The target is a DUF4387 domain-containing protein from Hippea.

Target sequence: MRLKEAVKVLRSKNAGVWHITIDIVFKSEELYERAKLRLNRDFFKKLYKREDLMYFECDGINTLKVSFLRDASAGSLSDTDCLGANFYIPLLDVEI

Starting antibody Fv, numbered sequentially along each chain: VH: EVQLLESGGGLVQPGGSLRLSCAASGFALGLRGLSWVRQAPGKGLEWVSTISSGEGSTYDAESVKGRFTISRDNSKNTLYLQMNSLRAEDTAVYYCAKVKYLKIGNFVHRWFDPWGQGTLVTVSS VL: QSALTQPRSVSGSPGQSVTISCTGTRSDIGYLTYVSWYQQHPGKAPKVIIYDTSIRASGVPDRFSGSKSGNTASLTISGLQAEDEADYYCSATAGNEDLFGGGTKVTVL

This is the structural model for those sequences.
């Protein structure tokens, strides 16, 4: 099944000027545990091409979270997503 | 309903061996973290051993290292604890528990939910 | 000796509040950031009541609360009820090992 079908929240946003945060909240513990068989720190590092990516597992709320530096600061001329709201899109069709 | 059910406890002489089982129902063990925690009669809880999520690295309390081996068989949905060279101080109720995590980068906090009902191991001459 | 120190017992009357402390005694517990709390009635398995220091597990009444200050975590039971009479254990992670406090008996007078 695709990740977008398993989550109740899949959202990215700015964390300050230089960082992005992605929250992945699963519909159930079963879906969360299934997703973790494929989604881990190395998976996100490869997907976003970030060695400094911070990875979070919050089992109590069935949530994965990642945070990393942007390529362009929020609001700069190179910034194609000033609110950081579209960084979740590569995750939508990930198979789990 | 999600349950963990321990079995295999009993009376054994010092130096003997037992294998405990923990059968999961209502969920698959998969690659989830699982632990054994014991409680001597009238005493507190003592962590014994953990098989970690994912790759399945094992960690043992110093008091049982080299004598106890945690393992699982996903085809039987069962966690095991092989206990060798048993001593009187190993007398306890043995609980299995599912491990849950808070991970923040390299920082890890573990907590246990749910627990089984326990199985009694008595080591006595 | 336990790496997590708890009082042996606390008591209170129905409707009062009791607080159980859990203090780290090892250097790696000196960074006591997160604890979990377990309730155990006589003859029963332990049951988690608080995880991640302050978050109630599902189904746990809101009279149970957890907090931390420095190297000491606290479990508070407000509005104490007869069914709260049990043993309570804190737990913390130290690298590859998990630590339990010695346990605290809560008596409802």
């Amino acid at each position: 099944m695709r990740l977008k079908e398993a989550v109740k929240v899949l959202r990215s946003k700015n964390a300050g000027v230089w960082h992005i945060t992605i929250d992945i909240v699963f519909k159930s513990e079963e879906l969360y545990e299934r997703a973790k068989l494929r989604l881990n720190r190395d998976f996100f590092k490869k997907l976003y091409k970030r060695e400094d990516l911070m990875y979070f597992e919050c089992d109590g709320i069935n949530t994965l979270k990642v945070s990393f530096l942007r390529d362009a600061s929020a609001g700069s001329l190179s910034d194609t997503d000033c609110l950081g709201a579209n960084f979740y899109i590569p995750l939508l069709d990930v198979e789990i | 309903e999600v349950q963990l059910l321990e079995s295999g406890g009993g009376l054994v002489q010092p130096g003997g061996s037992l294998r405990l089982s923990c059968a999961a129902s209502g969920f698959a063990l998969g690659l989830r973290g699982l632990s054994w925690v014991r409680q001597a009669p009238g005493k507190g809880l003592e962590w014994v051993s953990t098989i970690s999520s994912g790759e399945g690295s094992t960690y043992d309390a110093e008091s049982v290292k080299g004598r106890f081996t945690i393992s699982r068989d996903n085809s039987k949905n069962t966690l095991y604890l092989q206990m060798n060279s048993l001593r009187a101080e190993d007398t306890a109720v043995y609980y299995c528990a599912k491990v849950k995590y808070l991970k923040i980068g390299n920082f890890v906090h573990r907590w246990f939910d749910p627990w089984g009902q326990g199985t009694l191991v008595t080591v006595s001459s | 000796q336990s790496a997590l120190t708890q009082p042996r017992s606390v008591s209170g009357s129905p409707g009062q509040s009791v607080t159980i402390s859990c203090t780290g005694t090892r250097s790696d517990i000196g960074y006591l950031t997160y604890v979990s709390w377990y309730q155990q009635h006589p003859g029963k398995a332990p049951k988690v009541i608080i995880y991640d220091t302050s978050i109630r597990a599902s189904g746990v009444p809101d009279r149970f609360s957890g907090s931390k200050s420095g190297n000491t975590a606290s479990l508070t039971i407000s509005g104490l009820q007869a069914e709260d009479e049990a043993d309570y254990y804190c737990s913390a992670t130290a690298g590859n090992e998990d630590l339990f406090g010695g346990g605290t008996k809560v008596t409802v007078l």

All structures and binding changes here are computed predictions, not measurements.

Q: Heavy-chain Lys98 and Lys100 form salt bridges with the target's Glu29, and Lys100 also rests against its Asp59, to which heavy-chain Tyr101 hydrogen-bonds through the backbone. In which direction does substituting Lys98 to Arg, Lys100 to Arg and Tyr101 to Trp push predicted binding?

A: Downward. Arg98 keeps its salt bridge, but Arg100 trades Glu29 for a hydrogen bond to the backbone of Asp59. Trp101 keeps the backbone bonds and adds a hydrogen bond to the target's Glu57, which loses its salt bridge with heavy-chain Lys103. The lost charge pairs may outweigh the additions, though no single substitution can be blamed. The starting design remains the best so far.

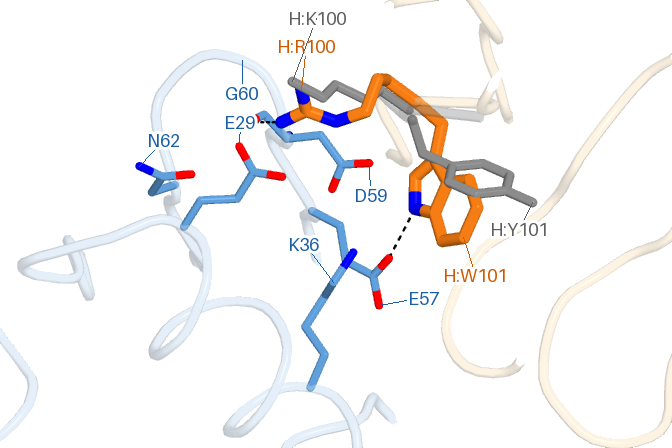
Heavy-chain Tyr101 to Trp and Lys100 to Arg near the target's Glu29, Glu57 and Asp59, with old side chains gray, new ones orange and target residues blue. Here and below, any dashes link polar atoms that lie close in one sampled model; the discussion ignores those that don't recur across predictions.

Q: Heavy-chain Lys98 pairs with Glu29 on a target helix. What is the expected effect of Lys98 to Tyr on affinity?

A: Predicted affinity decreases sharply, and the variant has no reliable bound arrangement. Tyrosine can donate a hydrogen bond but carries no positive charge, which suggests that the charge pair with Glu29 helps position the antibody. Lys98 stays.

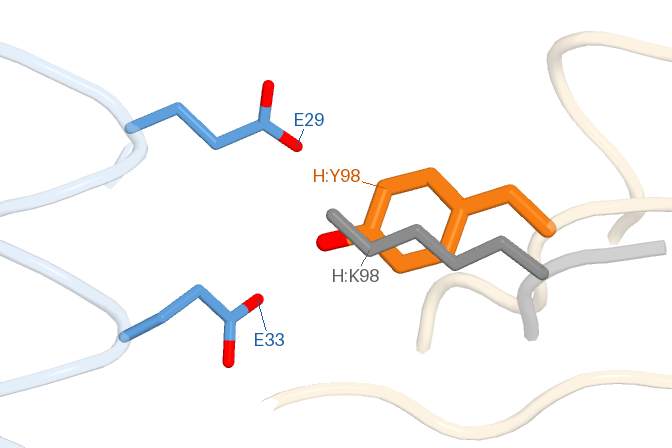
Heavy-chain Lys98 to Tyr, with the target's Glu29 and Glu33.

Q: Heavy-chain Ile104 lies against the target's Phe56, heavy-chain Gly105 bonds backbone to backbone with its Tyr55, and light-chain Tyr51 rests on its Gly60 and hydrogen-bonds to that residue's backbone. Would Ile104 to Arg, Gly105 to Arg and Tyr51 to Thr hurt how this binder sticks?

A: Yes, they are predicted to hurt badly, leaving the placement of the antibody uncertain. Long, charged side chains may suit neither the nonpolar Phe56 nor the neighborhood of the target's Arg41, and threonine has no ring to cover Gly60. Any of these could be responsible, and none is kept.

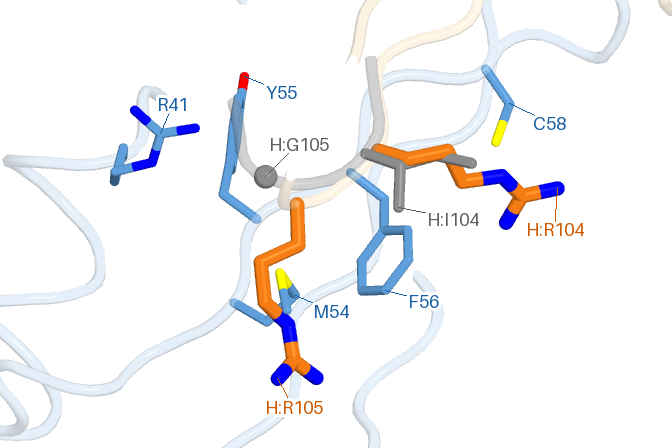
Heavy-chain Gly105 to Arg and Ile104 to Arg, laid onto the earlier design's pose beside the target's Arg41, Tyr55 and Phe56.

Q: Take light-chain Tyr51 by itself, a framework residue that covers the target's Gly60 and hydrogen-bonds to its backbone. Does the Tyr51 to Ala variant lose affinity?

A: Yes, much of the predicted affinity is lost, and no dependable complex emerges. Glycine leaves its backbone exposed, so a flat ring can lie close against it. Alanine probably cannot span that distance, and it has no hydroxyl to offer. Even a framework residue can matter at an interface, and Tyr51 is retained.

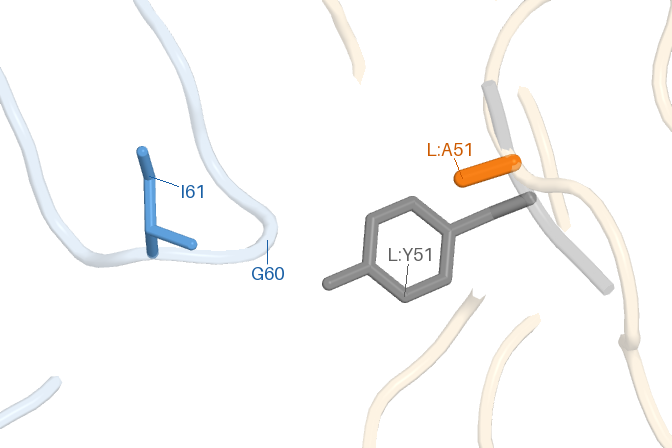
Light-chain Tyr51 to Ala, with the target's Gly60 and Ile61.

Q: Heavy-chain Ile104 presses against Phe56 on the target's strand. Would Ile104 to Val help or hurt the interaction?

A: Hurt, according to the prediction. Valine still touches Phe56, but it is one carbon smaller and likely buries less nonpolar surface. A contact can survive a substitution and still be poorer, so the design keeps isoleucine.

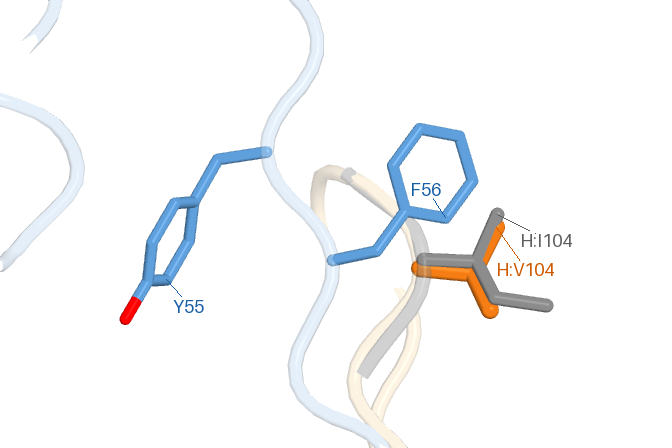
Heavy-chain Ile104 to Val, with the target's Tyr55 and Phe56.

Q: Heavy-chain Lys100 meets the target's Glu29 and Asp59, and Leu102 sits against its Cys58. Heavy-chain Lys103 holds the target's Glu57 by packing, a salt bridge and a backbone hydrogen bond. Which way do Lys100 to Asp, Leu102 to Ser and Lys103 to Arg push predicted binding?

A: Steeply downward, and the antibody settles in a different position. Asp100 has no lasting contact, Ser102 only grazes the target's Ile61, and Arg103 leans on Ile61 instead of Glu57. Bringing a negative charge to an acidic patch while shrinking a hydrophobic neighbor plausibly undoes the original fit, although the effects cannot be separated. The variant is dropped.

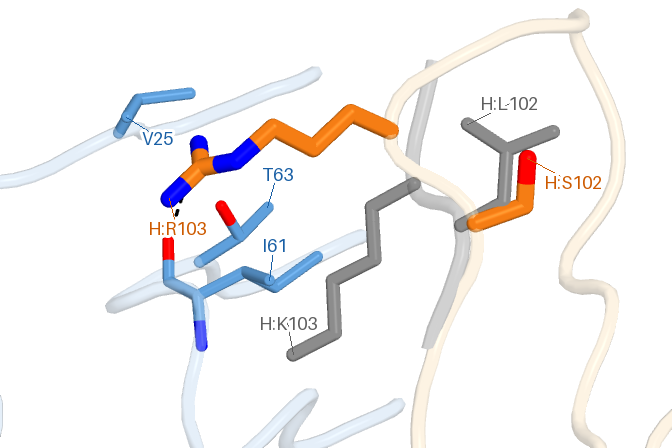
Heavy-chain Lys103 to Arg and Leu102 to Ser near the target's Val25, Ile61 and Thr63, with the old binder laid onto the new pose.

Q: Heavy-chain Tyr101 hydrogen-bonds to the target's Asp59 through its main chain. How should Tyr101 to Gly affect affinity?

A: Predicted affinity decreases. The backbone bonds persist, heavy-chain Arg32 gains a salt bridge with Asp59, and heavy-chain Leu31 now touches the target's Glu33. These contacts do not explain the decline, though glycine may leave the CDR-H3 loop too flexible. The starting design is still the best so far.

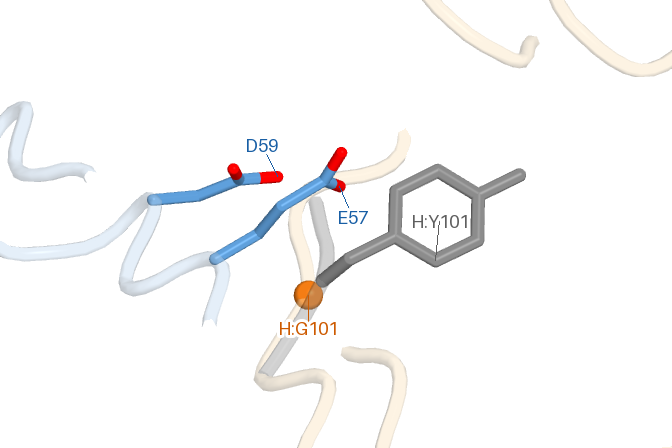
Heavy-chain Tyr101 to Gly, with the target's Glu57 and Asp59.

Q: Stay with heavy-chain Tyr101 and its backbone bonds to the target's Asp59. Would Tyr101 to Phe, which removes only the hydroxyl, hurt binding?

A: Yes, it is predicted to hurt a great deal. Again the backbone bonds hold and heavy-chain Arg32 pairs with Asp59, so the contacts offer no clear cause. Flexibility cannot be the whole story at this position, since the ring is still there. A purely nonpolar ring may sit poorly among acidic target residues, but that is conjecture. Phenylalanine is not adopted.

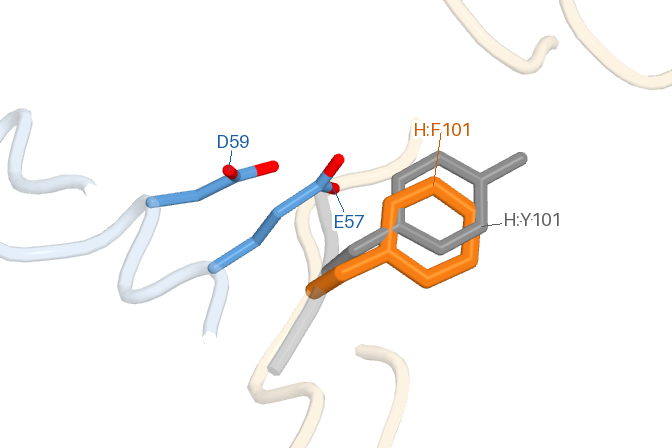
Heavy-chain Tyr101 to Phe, with the target's Glu57 and Asp59.

Q: Heavy-chain Trp111 lies against the target's Gly60. Does the Trp111 to Tyr variant lose affinity?

A: Yes, the predicted loss is large, and the variant finds no convincing way to dock. Both residues are aromatic, but tryptophan's broader face may be needed to cover this target loop or to brace CDR-H3 against it. Trp111 remains.

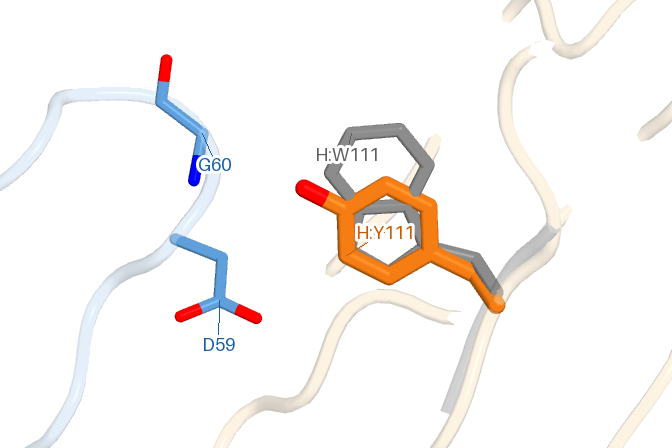
Heavy-chain Trp111 to Tyr, with the target's Asp59 and Gly60.

Q: Heavy-chain Arg32 packs and forms a salt bridge with the target's Glu33, Tyr101 bonds through its backbone to the target's Asp59, and Asn106 just brushes the target's Arg41. Would Arg32 to Tyr, Tyr101 to Trp and Asn106 to Asp help or hurt?

A: Neither, really: predicted binding is about the same. Tyr32 lies against the target's Glu29 and Glu33 without a charge pair, while Asp106 forms a salt bridge with Arg41. Trp101 keeps the backbone bonds and hydrogen-bonds to the target's Glu57, which again loses its salt bridge with heavy-chain Lys103. Gains and losses may cancel, and the starting design keeps its place.

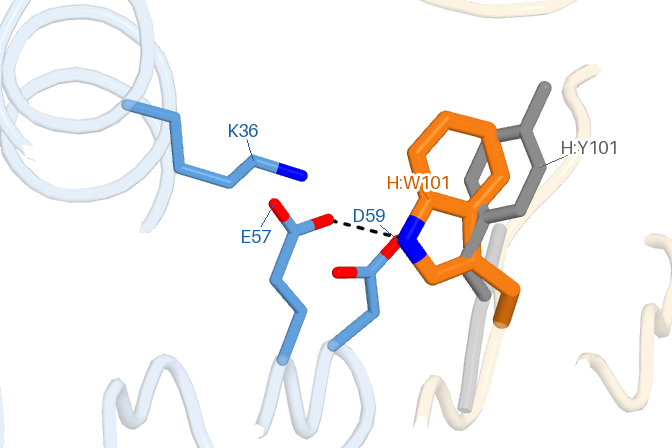
Heavy-chain Tyr101 to Trp, with the target's Lys36, Glu57 and Asp59.

Q: Heavy-chain Ala28 makes no consistent contact, Arg32 pairs with the target's Glu33, and Tyr101 has its backbone bonds to the target's Asp59. In which direction do Ala28 to Thr, Arg32 to Gln and Tyr101 to Lys push predicted binding?

A: Upward. Thr28 has no regular partner either, and Gln32 still touches Glu33 without the salt bridge. Lys101 preserves the backbone bonds and takes over the salt bridge to the target's Glu57 from heavy-chain Lys103, despite coming close to the target's like-charged Lys36. A positive side chain between Glu57 and Asp59 makes chemical sense, but the credit belongs to the substitutions as a group. All three are carried forward in the new best design so far.

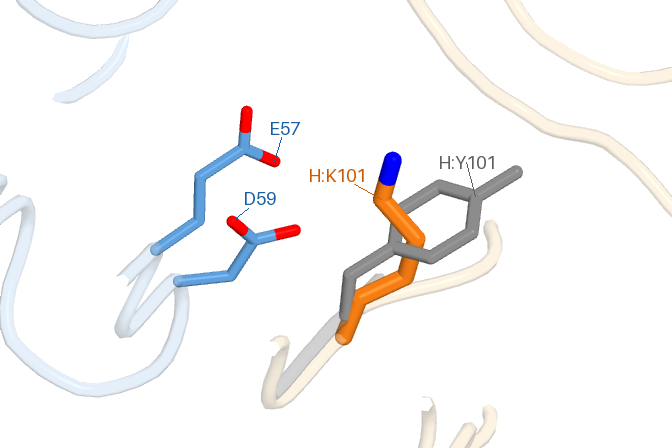
Heavy-chain Tyr101 to Lys, with the target's Glu57 and Asp59.

Q: In this updated design, heavy-chain Trp111 covers the target's Asp59 and Gly60. What does Trp111 to Arg do to the expected affinity?

A: It decreases greatly. Arg111 hydrogen-bonds to the backbone of Asp59, but the packing there is gone. Heavy-chain Leu102 also comes away from the target's Cys58, and light-chain Tyr51 from Gly60. Together with the tyrosine variant, this suggests that the large ring supports the surrounding interface in a way that a complementary charge cannot. Tryptophan stays.

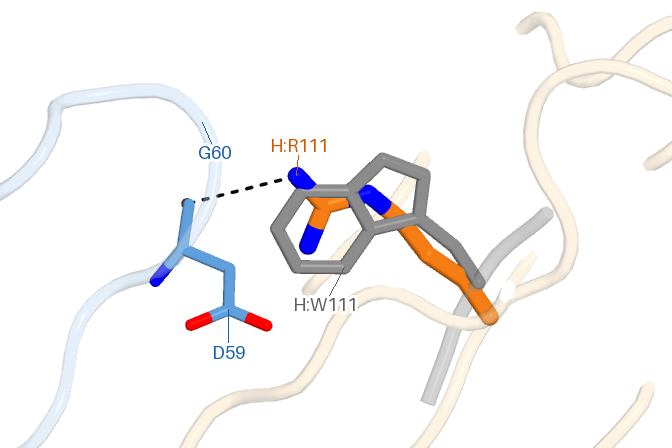
Heavy-chain Trp111 to Arg, with the target's Asp59 and Gly60.

Q: Heavy-chain Lys98 pairs with the target's Glu29, heavy-chain Gly105 shares a backbone bond with its Tyr55, and light-chain Tyr51 rests on its Gly60. Would Lys98 to Glu, Gly105 to Phe and Tyr51 to Thr hurt how the binder sticks?

A: Yes, they are predicted to hurt severely, and no trustworthy binding geometry remains. Glu98 would be expected to repel Glu29, and Thr51 lacks the ring. Replacing either residue alone was already costly, so little can be concluded about Phe105. The best design so far is unchanged.

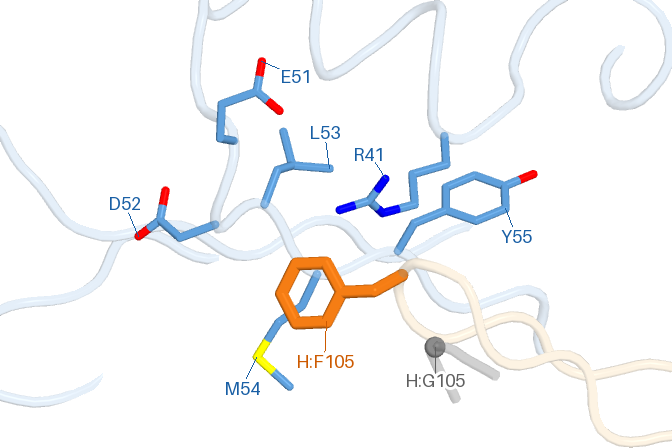
Heavy-chain Gly105 to Phe, with the target's Arg41, Met54 and Tyr55.

Q: Heavy-chain Leu31 touches the target's Leu37, Lys100 meets its Glu29 and Asp59, and Leu102 touches its Cys58. Does a variant with Leu31 to Ser, Lys100 to Ser and Leu102 to Ala lose affinity?

A: Yes, predicted affinity falls a long way, and where the antibody sits becomes unclear. Shortening these side chains probably strips away hydrophobic packing and charge attraction at once, so their individual importance is unresolved. None of the substitutions is kept.

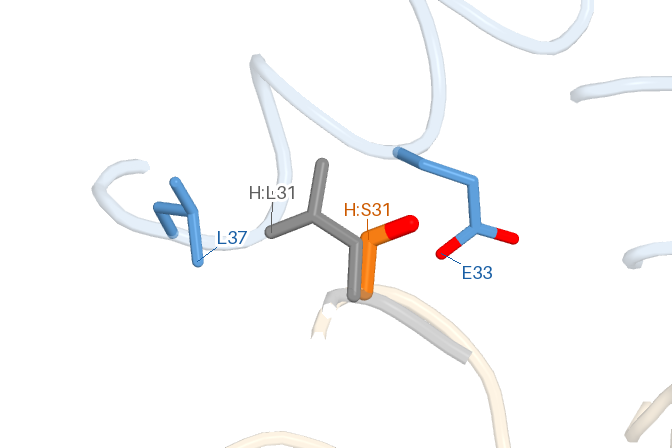
Heavy-chain Leu31 to Ser, laid onto the earlier design's pose beside the target's Glu33 and Leu37.

Q: Heavy-chain Gly105 has only its backbone with which to bond to the target's Tyr55. Would Gly105 to Trp help or hurt the interaction?

A: Hurt, and by a wide margin in the prediction. The backbone bond survives, the ring lies against the target's Arg41 and Met54, and heavy-chain Lys101 gains a salt bridge with the target's Asp59. The added contacts do not account for the loss, though such a bulky ring may strain the fit along the strand. Trp105 is set aside.

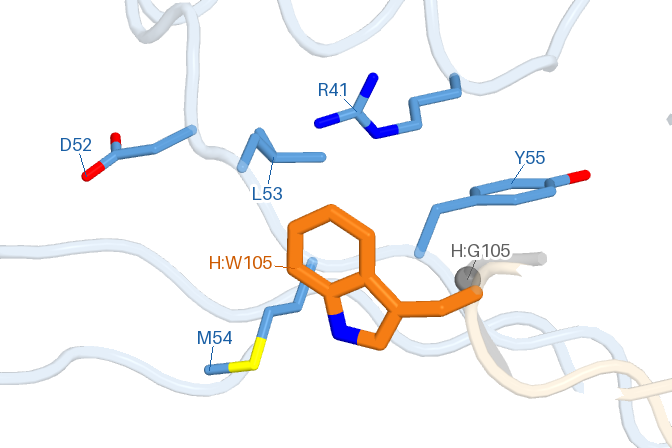
Heavy-chain Gly105 to Trp, with the target's Arg41, Met54 and Tyr55.

Q: Consider the same heavy-chain Gly105, bonded to the backbone of the target's Tyr55. In which direction does Gly105 to Asn push predicted binding?

A: Upward. Asn105 keeps that bond and, like tryptophan, touches the target's Arg41 and Met54. It also adds hydrogen bonds to Arg41 and to the backbone of Tyr55. A compact amide can both donate and accept hydrogen bonds, so it likely satisfies these polar groups without crowding them. This substitution is carried forward.

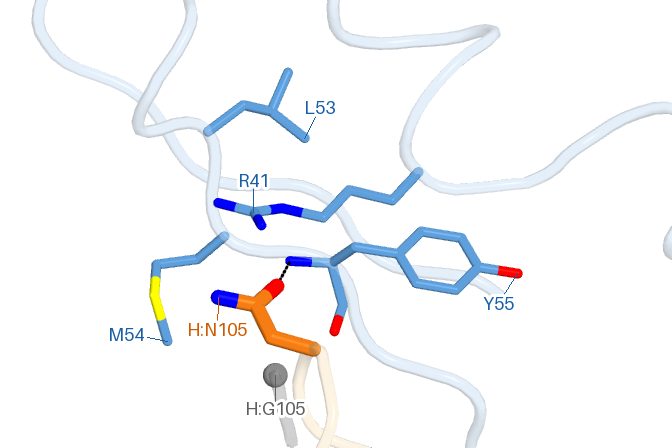
Heavy-chain Gly105 to Asn, with the target's Arg41, Met54 and Tyr55.

The best design overall carries heavy-chain Ala28 to Thr, Arg32 to Gln, Tyr101 to Lys and Gly105 to Asn. Its interface is modelled with confidence, and it is predicted to bind better than the starting design.

Final sequence: VH: EVQLLESGGGLVQPGGSLRLSCAASGFTLGLQGLSWVRQAPGKGLEWVSTISSGEGSTYDAESVKGRFTISRDNSKNTLYLQMNSLRAEDTAVYYCAKVKKLKINNFVHRWFDPWGQGTLVTVSS VL: QSALTQPRSVSGSPGQSVTISCTGTRSDIGYLTYVSWYQQHPGKAPKVIIYDTSIRASGVPDRFSGSKSGNTASLTISGLQAEDEADYYCSATAGNEDLFGGGTKVTVL

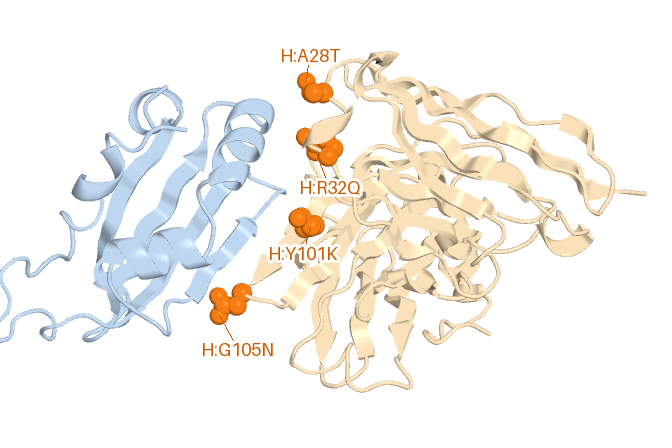
The whole final complex, with the target pale blue, the binder pale orange and side chains that differ from the start as orange spheres.

For this target, the predictions favor a CDR-H3 that runs along the stretch from Tyr55 to Asp59, making backbone hydrogen bonds from heavy-chain positions 101, 103 and 105. Beside that stretch, they favor isoleucine at heavy-chain 104 against the target's Phe56, and a small polar amide at 105 to meet its Arg41 and Tyr55. The target's loop at Asp59 and Gly60 is best covered by the rings of heavy-chain Trp111 and light-chain Tyr51.

The target's acidic residues appear to want positive partners, most clearly heavy-chain Lys98 for Glu29. Lys101 against Glu57, Lys100 against Asp59 and Leu31 against Leu37 also belong to the favored heavy chain, although they were tested only in combinations. A salt bridge to the target's Glu33 seems dispensable.

The predictions disfavor replacing the rings over Gly60, removing or reversing the charge facing Glu29, and trimming the side chain against Phe56. They also disfavor glycine or phenylalanine at heavy-chain 101 and tryptophan at 105, even though each of these brings additional contacts.